Our starting design is a nanobody that sits against the UPF0235 protein SAMN05421742_103105, from Alphaproteobacteria, using its CDR loops and part of its framework. All structures are computed, and whether a mutation strengthens, weakens or maintains binding is likewise predicted computationally, not measured. Residues are numbered sequentially along each chain, not by an antibody scheme.

The target sequence: MDDLPISPAGDGVRLRVKLAPRASRNALGAIAADADGRALLKCSVTAPPADGAANAALVRLLAKSLDLPKSAITITAGQSDRLKTLHLAGAPEELMRRLPPLLGKDRR

The starting nanobody: QVQLQESGGGLVQAGGSLRLSCVASGRSASLNDVVWFRQAPGKERKFVAAISSKRTLYAESVKGRFTISRDNAKNTVHLQMNSLKPEDTAVYYCHSDDDDDDYGYWGKGTQVTVSS

A model of the two together, with the target as the first chain:
């Protein structure tokens, strides 16, 4: 894994996600790489991909898993794509210290 | 219905302090996660600080100067703002998330004006 799916960005951090809707459970998955070798966090949600339901479920999953308020989490790219970029608000240095250990911890 | 009301804004000199309050009322008036945002004239609404059951978070620009706290007995969250600067001038909004509601609730805002 050449890099993390999370990096400092403005007044927070940027997180790259590959979302799997209609999954069997809501869960953070493993860190993987896209076709260009860039890191992604795999996430699954039970919600269907229609009418923003999967996006809302992703935000709820991330808020709970990363202990962030939902309103601190914004999808900034890929609203209709499985590959999504999110912004997580907060102090970048504190988030970069706290969040990486929480990523990819889905052990079932 | 839950209603949020901000108070405590006003005019203050640079270096001064203000204490904002966000009070919830209505059916099931429990504050879960609360986030303060601010919006300066002509700018986008920006994150300031947040409090959950487990921790607090702060924007880099206010860390060390602002303190968010909760009084569960009064369904109130406070934002203590110290060492205020003219760039802190904005309308401050509180927002409360609901576990079952994706959009949550917003207050109407309170004006903070910091003069030099």
């Amino acid at each position: 894994m050449d890099d993390l799916p999370i990096s400092p960005a403005g007044d927070g951090v940027r997180l790259r996600v590959k979302l799997a809707p209609r999954a069997s459970r809501n869960a953070l998955g493993a860190i993987a790489a896209d076709a260009d070798g860039r890191a992604l966090l795999k996430c699954s949600v039970t919600a269907p991909p229609a009418d923003g339901a999967a996006n809302a479920a992703l935000v709820r999953l991330l808020a709970k898993s990363l202990d962030l308020p939902k309103s601190a989490i914004t999808i900034t790219a890929g609203q209709s794509d499985r590959l999504k970029t999110l912004h997580l608000a907060g102090a970048p240095e504190e988030l970069m210290r706290r969040l990486p250990p929480l990523l990819g911890k889905d052990r079932r | 219905q839950v209603q949020l009301q901000e108070s405590g804004g006003g005019l203050v000199q640079a270096g001064g302090s203000l204490r904002l309050s966000c009070v919830a009322s209505g059916r099931s008036a429990s504050l879960n996660d609360v986030v303060w945002f601010r919006q300066a004239p002509g700018k986008e609404r920006k994150f300031v600080a947040a409090i959950s059951s487990k921790r607090t978070l702060y924007a880099e620009s206010v860390k060390g100067r602002f303190t968010i706290s909760r009084d569960n007995a009064k369904n109130t969250v406070h934002l203590q703002m110290n060492s205020l600067k003219p760039e802190d001038t904005a309308v401050y909004y509180c927002h409360s998330d609901d576990d079952d509601d994706d959009y949550g609730y917003w207050g109407k805002g309170t004006q903070v004006t910091v003069s030099s």

The nanobody's V35 and A50 rest on P69 in a target loop, and its framework residues F37 and F47 cover the target's S71, A89 and G90. In CDR2, K54 and R55 meet the target's D67, while Y58 pairs backbone to backbone with its A91. The acidic CDR3 hydrogen-bonds to the target's K70 and forms a salt bridge with its R60. All mutations are in the nanobody, and each variant is built on and compared with the template, the best design so far.

We begin in CDR3 with H95S, which is disfavored by the calculation. The histidine only grazes the target's S71, yet with serine there is no reliable placement for the nanobody. So light a contact hardly explains this; the ring may help support the surrounding loop.

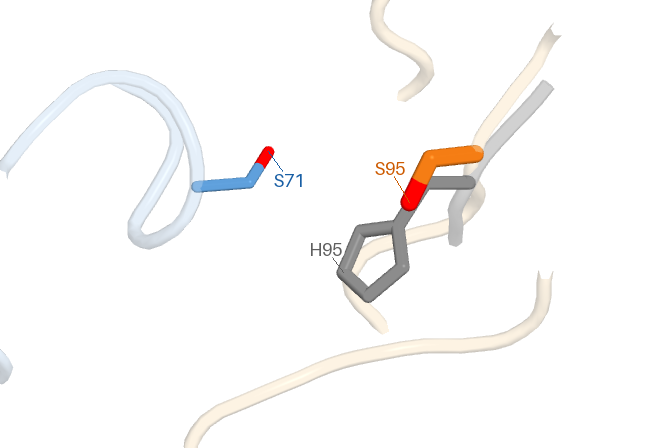
H95S near the target's S71, with the old side chain in gray, the new one in orange and target residues in blue. Dashes in these pictures mark polar contacts in a single prediction; the description keeps to bonds found in a majority of the models.

The CDR2 pair R55S/L57I is expected to enhance affinity. R55 forms a salt bridge with the target's D67, but also brings its positive charge close to the target's R98. Serine gives up the bridge and hydrogen-bonds to R98 instead, plausibly relieving repulsion. Meanwhile, I57 settles against the target's L68, which leucine only brushed. This comparison cannot divide the credit, and both mutations enter the template.

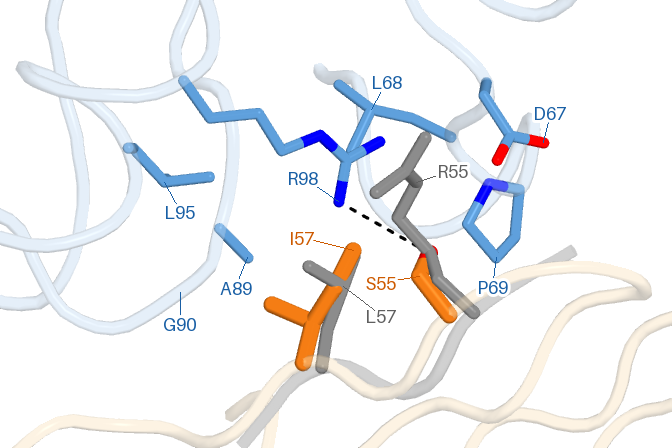
R55S/L57I with the target's D67, L68, P69 and R98 among the surrounding residues.

K54Y/D97F is computed to be strongly unfavorable. In the template, K54 only skims the target's D67, while D97 lies against the target's K70 and hydrogen-bonds to its backbone. The variant has no dependable binding pose. Phenylalanine cannot make that side-chain bond, which may matter, but either new ring could be responsible.

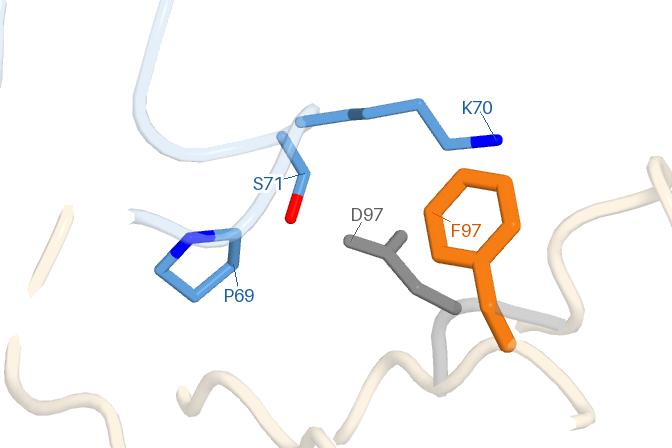
D97F, laid onto the template's pose, beside the target's P69, K70 and S71.

In CDR1, D33N is favored by the calculation. Both residues lie against the target's P69, so the contacts alone do not explain the gain. Asparagine keeps the shape and drops the charge, and a neutral amide is probably easier to shield from water beside a nonpolar proline. N33 is carried forward.

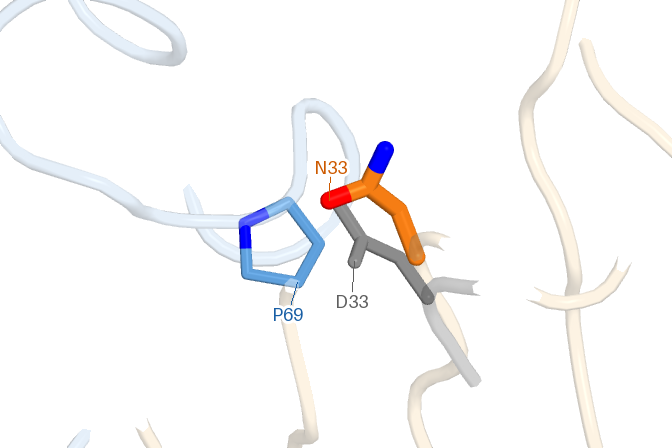
D33N next to the target's P69.

With Y58I/D100P, we expect sharply reduced affinity. Y58 makes the backbone bond to the target's A91, D100 has no consistent partner, and the variant cannot be placed with confidence. Proline might distort CDR3, or the branched isoleucine might disturb the backbone pairing; we cannot separate the two.

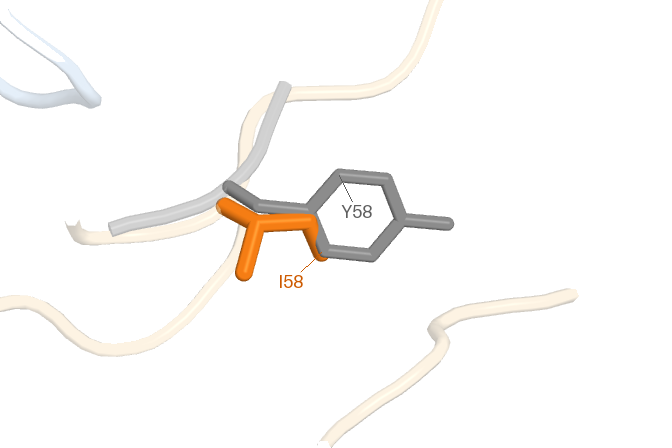
Y58I, with no target residue near enough to be drawn.

The calculation heavily disfavors V35D/S55D, and the modelled pose becomes uncertain. V35 provides a nonpolar surface for the target's P69, and S55 in this template hydrogen-bonds to both D67 and R98 of the target. Either aspartate could do harm, one by burying a charge against proline and the other by placing an acid beside D67.

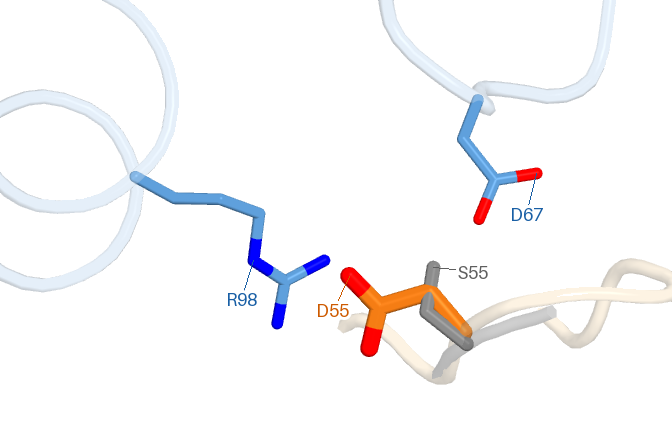
S55D, laid onto the template's pose, with the target's D67 and R98.

K54R is expected to reduce affinity. Lysine simply leans on the target's D67, whereas arginine forms a salt bridge with it. That looks like an improvement, so the contacts do not account for the result. We keep lysine.

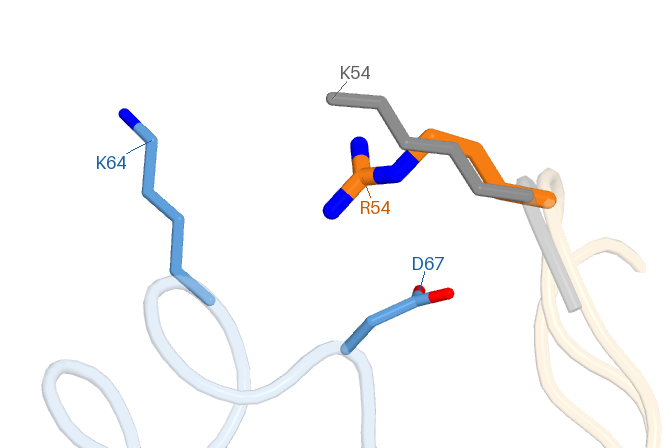
K54R with the target's K64 and D67.

Back in CDR3, D102E is computed to be unfavorable. D102 has no lasting contact in this template, and the longer glutamate reaches the target's R60 to make a salt bridge. However, the nanobody's D97 loses its hydrogen bond to the backbone of the target's S71. The new bridge may come at the expense of the loop's fit.

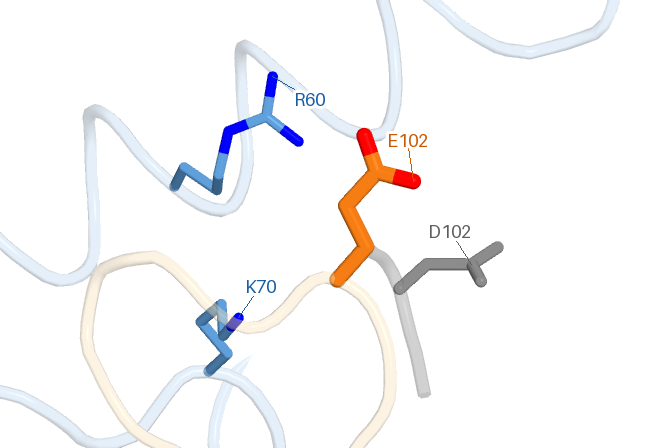
D102E near the target's R60 and K70, with the template laid onto the variant's pose.

For K54T, the calculation predicts a large drop in affinity. Threonine hydrogen-bonds to the target's D67, but lacks the long chain that lysine lays against it, as well as the positive charge. Losing these may outweigh the new bond, although the arginine result suggests that charge alone is not enough.

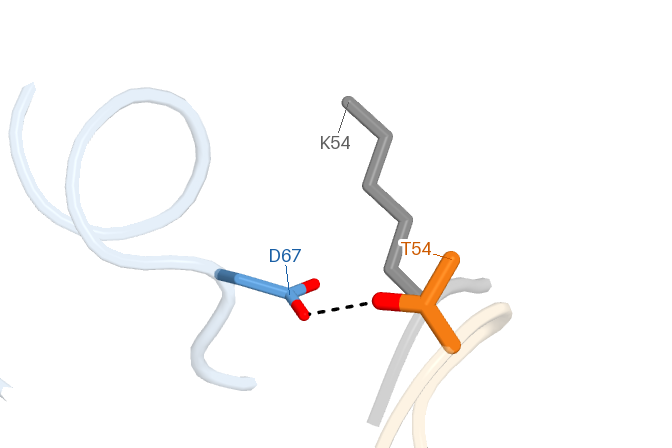
K54T beside the target's D67.

Y58Q is computed to be favorable. The backbone bond to the target's A91 survives, and the salt bridge between the nanobody's K63 and the target's E94 disappears. Neither observation explains the gain, but the aromatic ring is evidently dispensable in the model. Q58 joins the template.

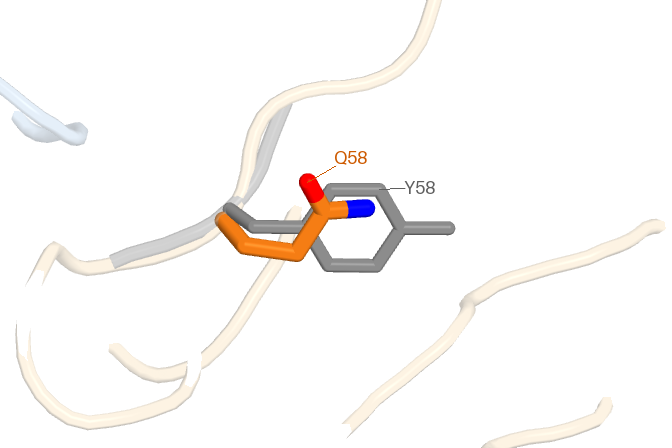
Y58Q, with no target residue within drawing range.

On this new template, K54R leaves predicted affinity about the same. Where lysine rests against the target's D67, arginine now makes only a glancing contact and no salt bridge. Arginine has shown no advantage in either setting, so lysine stays.

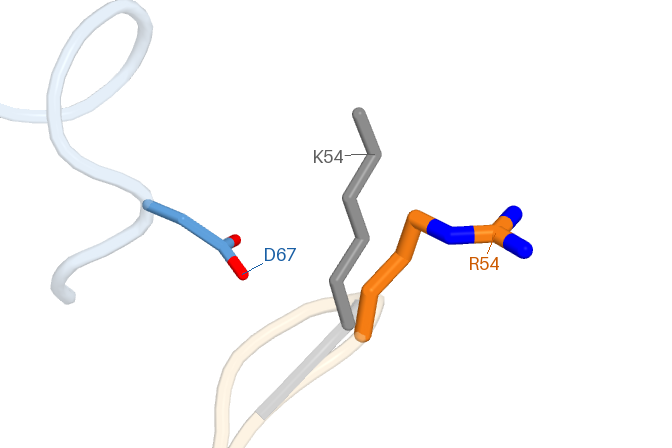
K54R near the target's D67.

K54Y/S55K is strongly disfavored by the calculation, which finds no convincing pose. In the template, K54 leans on the target's D67, while S55 bonds to D67 through both backbone and side chain, and also to the target's R98. Lysine at 55 would return a positive charge to the vicinity of R98, though the tyrosine may share the blame.

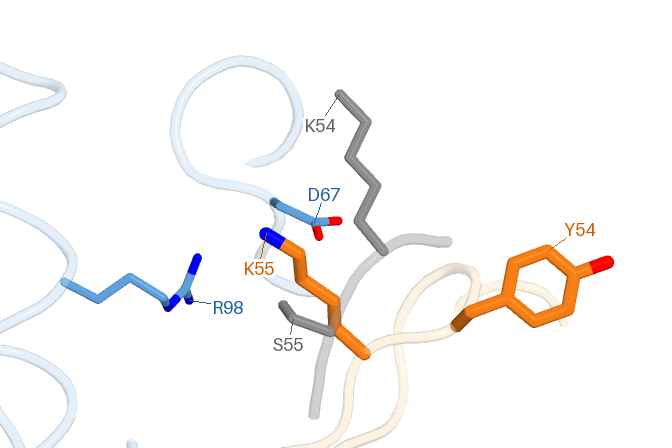
K54Y/S55K with the target's D67 and R98.

The single mutation S52H is expected to reduce affinity greatly. S52 nestles against the target's D67 and hydrogen-bonds to both its backbone and its side chain. With histidine, the complex has no trustworthy arrangement. A ring is probably too bulky for a site where a small hydroxyl fits so closely.

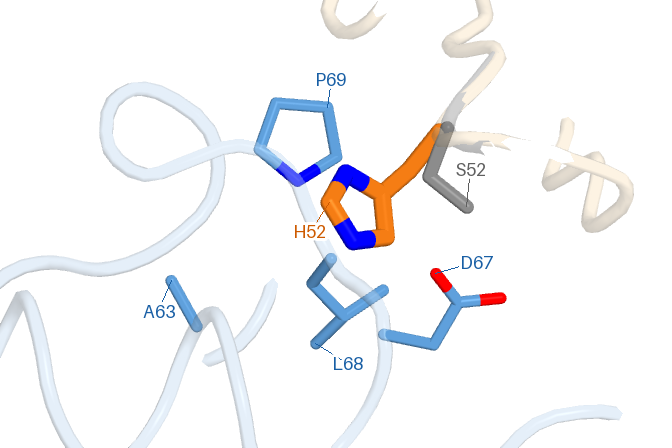
S52H, laid onto the template's pose, among the target's A63, D67, L68 and P69.

N33D/K54R is computed to be markedly unfavorable. Residue 33 still meets the target's P69, and arginine only brushes its D67. Elsewhere, the nanobody's S55 loses its backbone bond to D67, and its D97 loses the bond to the target's S71 backbone. Since K54R alone is neutral on this template, the restored aspartate is the likely cause, in agreement with the earlier gain from D33N.

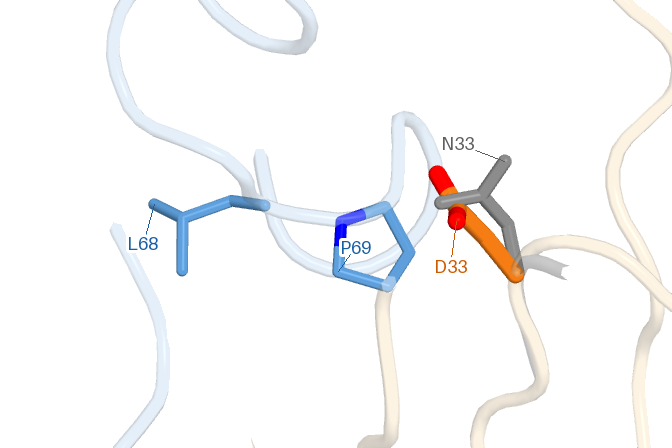
N33D beside the target's L68 and P69.

S52M/I57H is predicted to weaken binding substantially. Methionine trades serine's hydrogen bonds to the target's D67 for contact with its L68 and P69. Histidine leaves the target's G90, E94 and L95, where isoleucine now sits, to touch L68 and bond to the D67 backbone. The nanobody's K63 regains its salt bridge, but its N33 loses contact with P69, and its S55 and T56 lose their bonds to the target's R98. Together, the two mutations appear to shift CDR2 out of its seat.

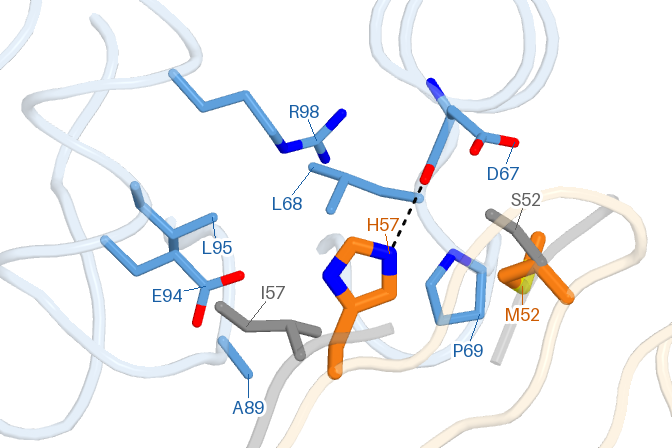
S52M/I57H with the target's D67, L68, P69, E94, L95 and R98.

Repeated on the current template, D102E is computed to be essentially neutral. This time aspartate has the salt bridge with the target's R60, and glutamate merely grazes the target's A56 and K70. Gaining the bridge did not help earlier, and losing it does not hurt here, so it seems to contribute little. We retain D102.

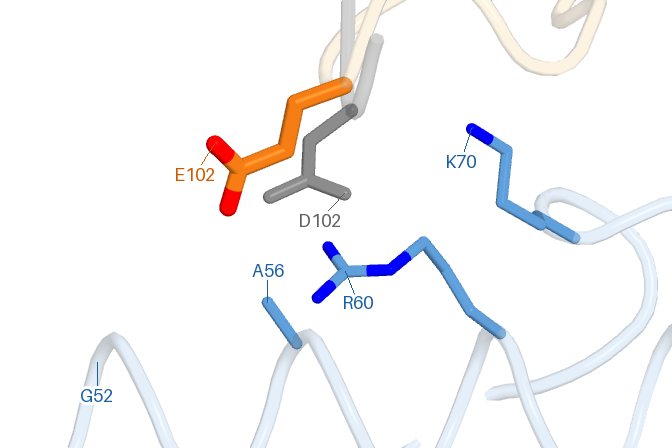
D102E with the target's G52, A56, R60 and K70.

The calculation strongly disfavors S55Y. Serine links the target's D67 and R98 through hydrogen bonds, and with tyrosine no pose is well supported. Tyrosine also has a hydroxyl, but carries it at the end of a large ring, presumably too far out to make the same bonds.

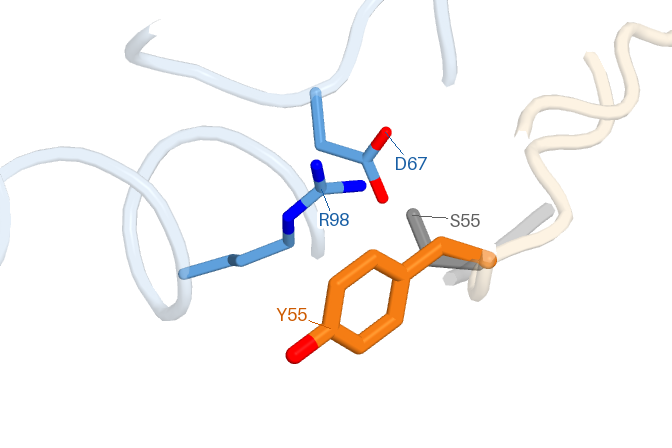
S55Y with the target's D67 and R98.

S55R is expected to reduce affinity severely. The starting arginine replaces the serine that bonds to the target's D67 and R98, and the nanobody no longer finds a clear position. Bulk and repulsion from R98 are both plausible causes. This suggests that serine contributed to the gain from R55S/L57I, although isoleucine was never tested alone.

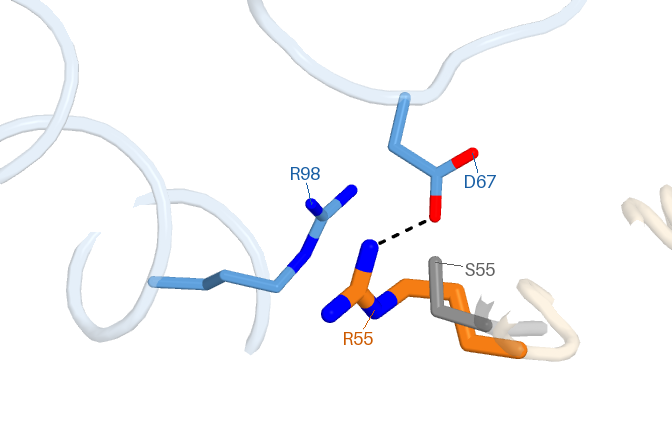
S55R with the target's D67 and R98.

The best design overall therefore carries D33N/R55S/L57I/Y58Q. The calculation favors it far above the starting design, although its modelled interface is only moderately certain.

Its sequence: QVQLQESGGGLVQAGGSLRLSCVASGRSASLNNVVWFRQAPGKERKFVAAISSKSTIQAESVKGRFTISRDNAKNTVHLQMNSLKPEDTAVYYCHSDDDDDDYGYWGKGTQVTVSS

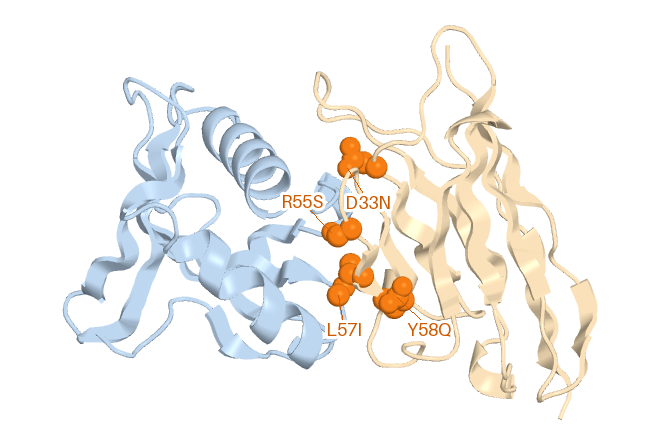
The whole final complex, with the target in pale blue, the nanobody in pale orange and the side chains that differ from the start as orange spheres.

So what does this target want from a binder? The predictions favor a close fit around its D67 to S71 stretch. Facing the target's D67 and R98, they favor small hydrogen-bonding side chains, serine at nanobody positions 52 and 55, with lysine at 54 alongside. Over the target's P69, they favor neutral asparagine at 33, next to the nonpolar V35 and A50.

On the target's A89 to L95 side, the preferred nanobody offers F47 and I57 for packing, and glutamine at 58, which preserves the backbone pairing with A91. At the target's K70 and S71, it keeps F37 for packing and H95, D97 and D101 for hydrogen bonds, though of these only H95 was varied alone.

The predictions argue against bulky side chains at 52 or 55, a positive charge near the target's R98, an acid against its P69, and threonine at 54. They also give little reason to chase salt bridges, since those added at 54 and 102 bring no computed benefit, while two of the favored variants give one up.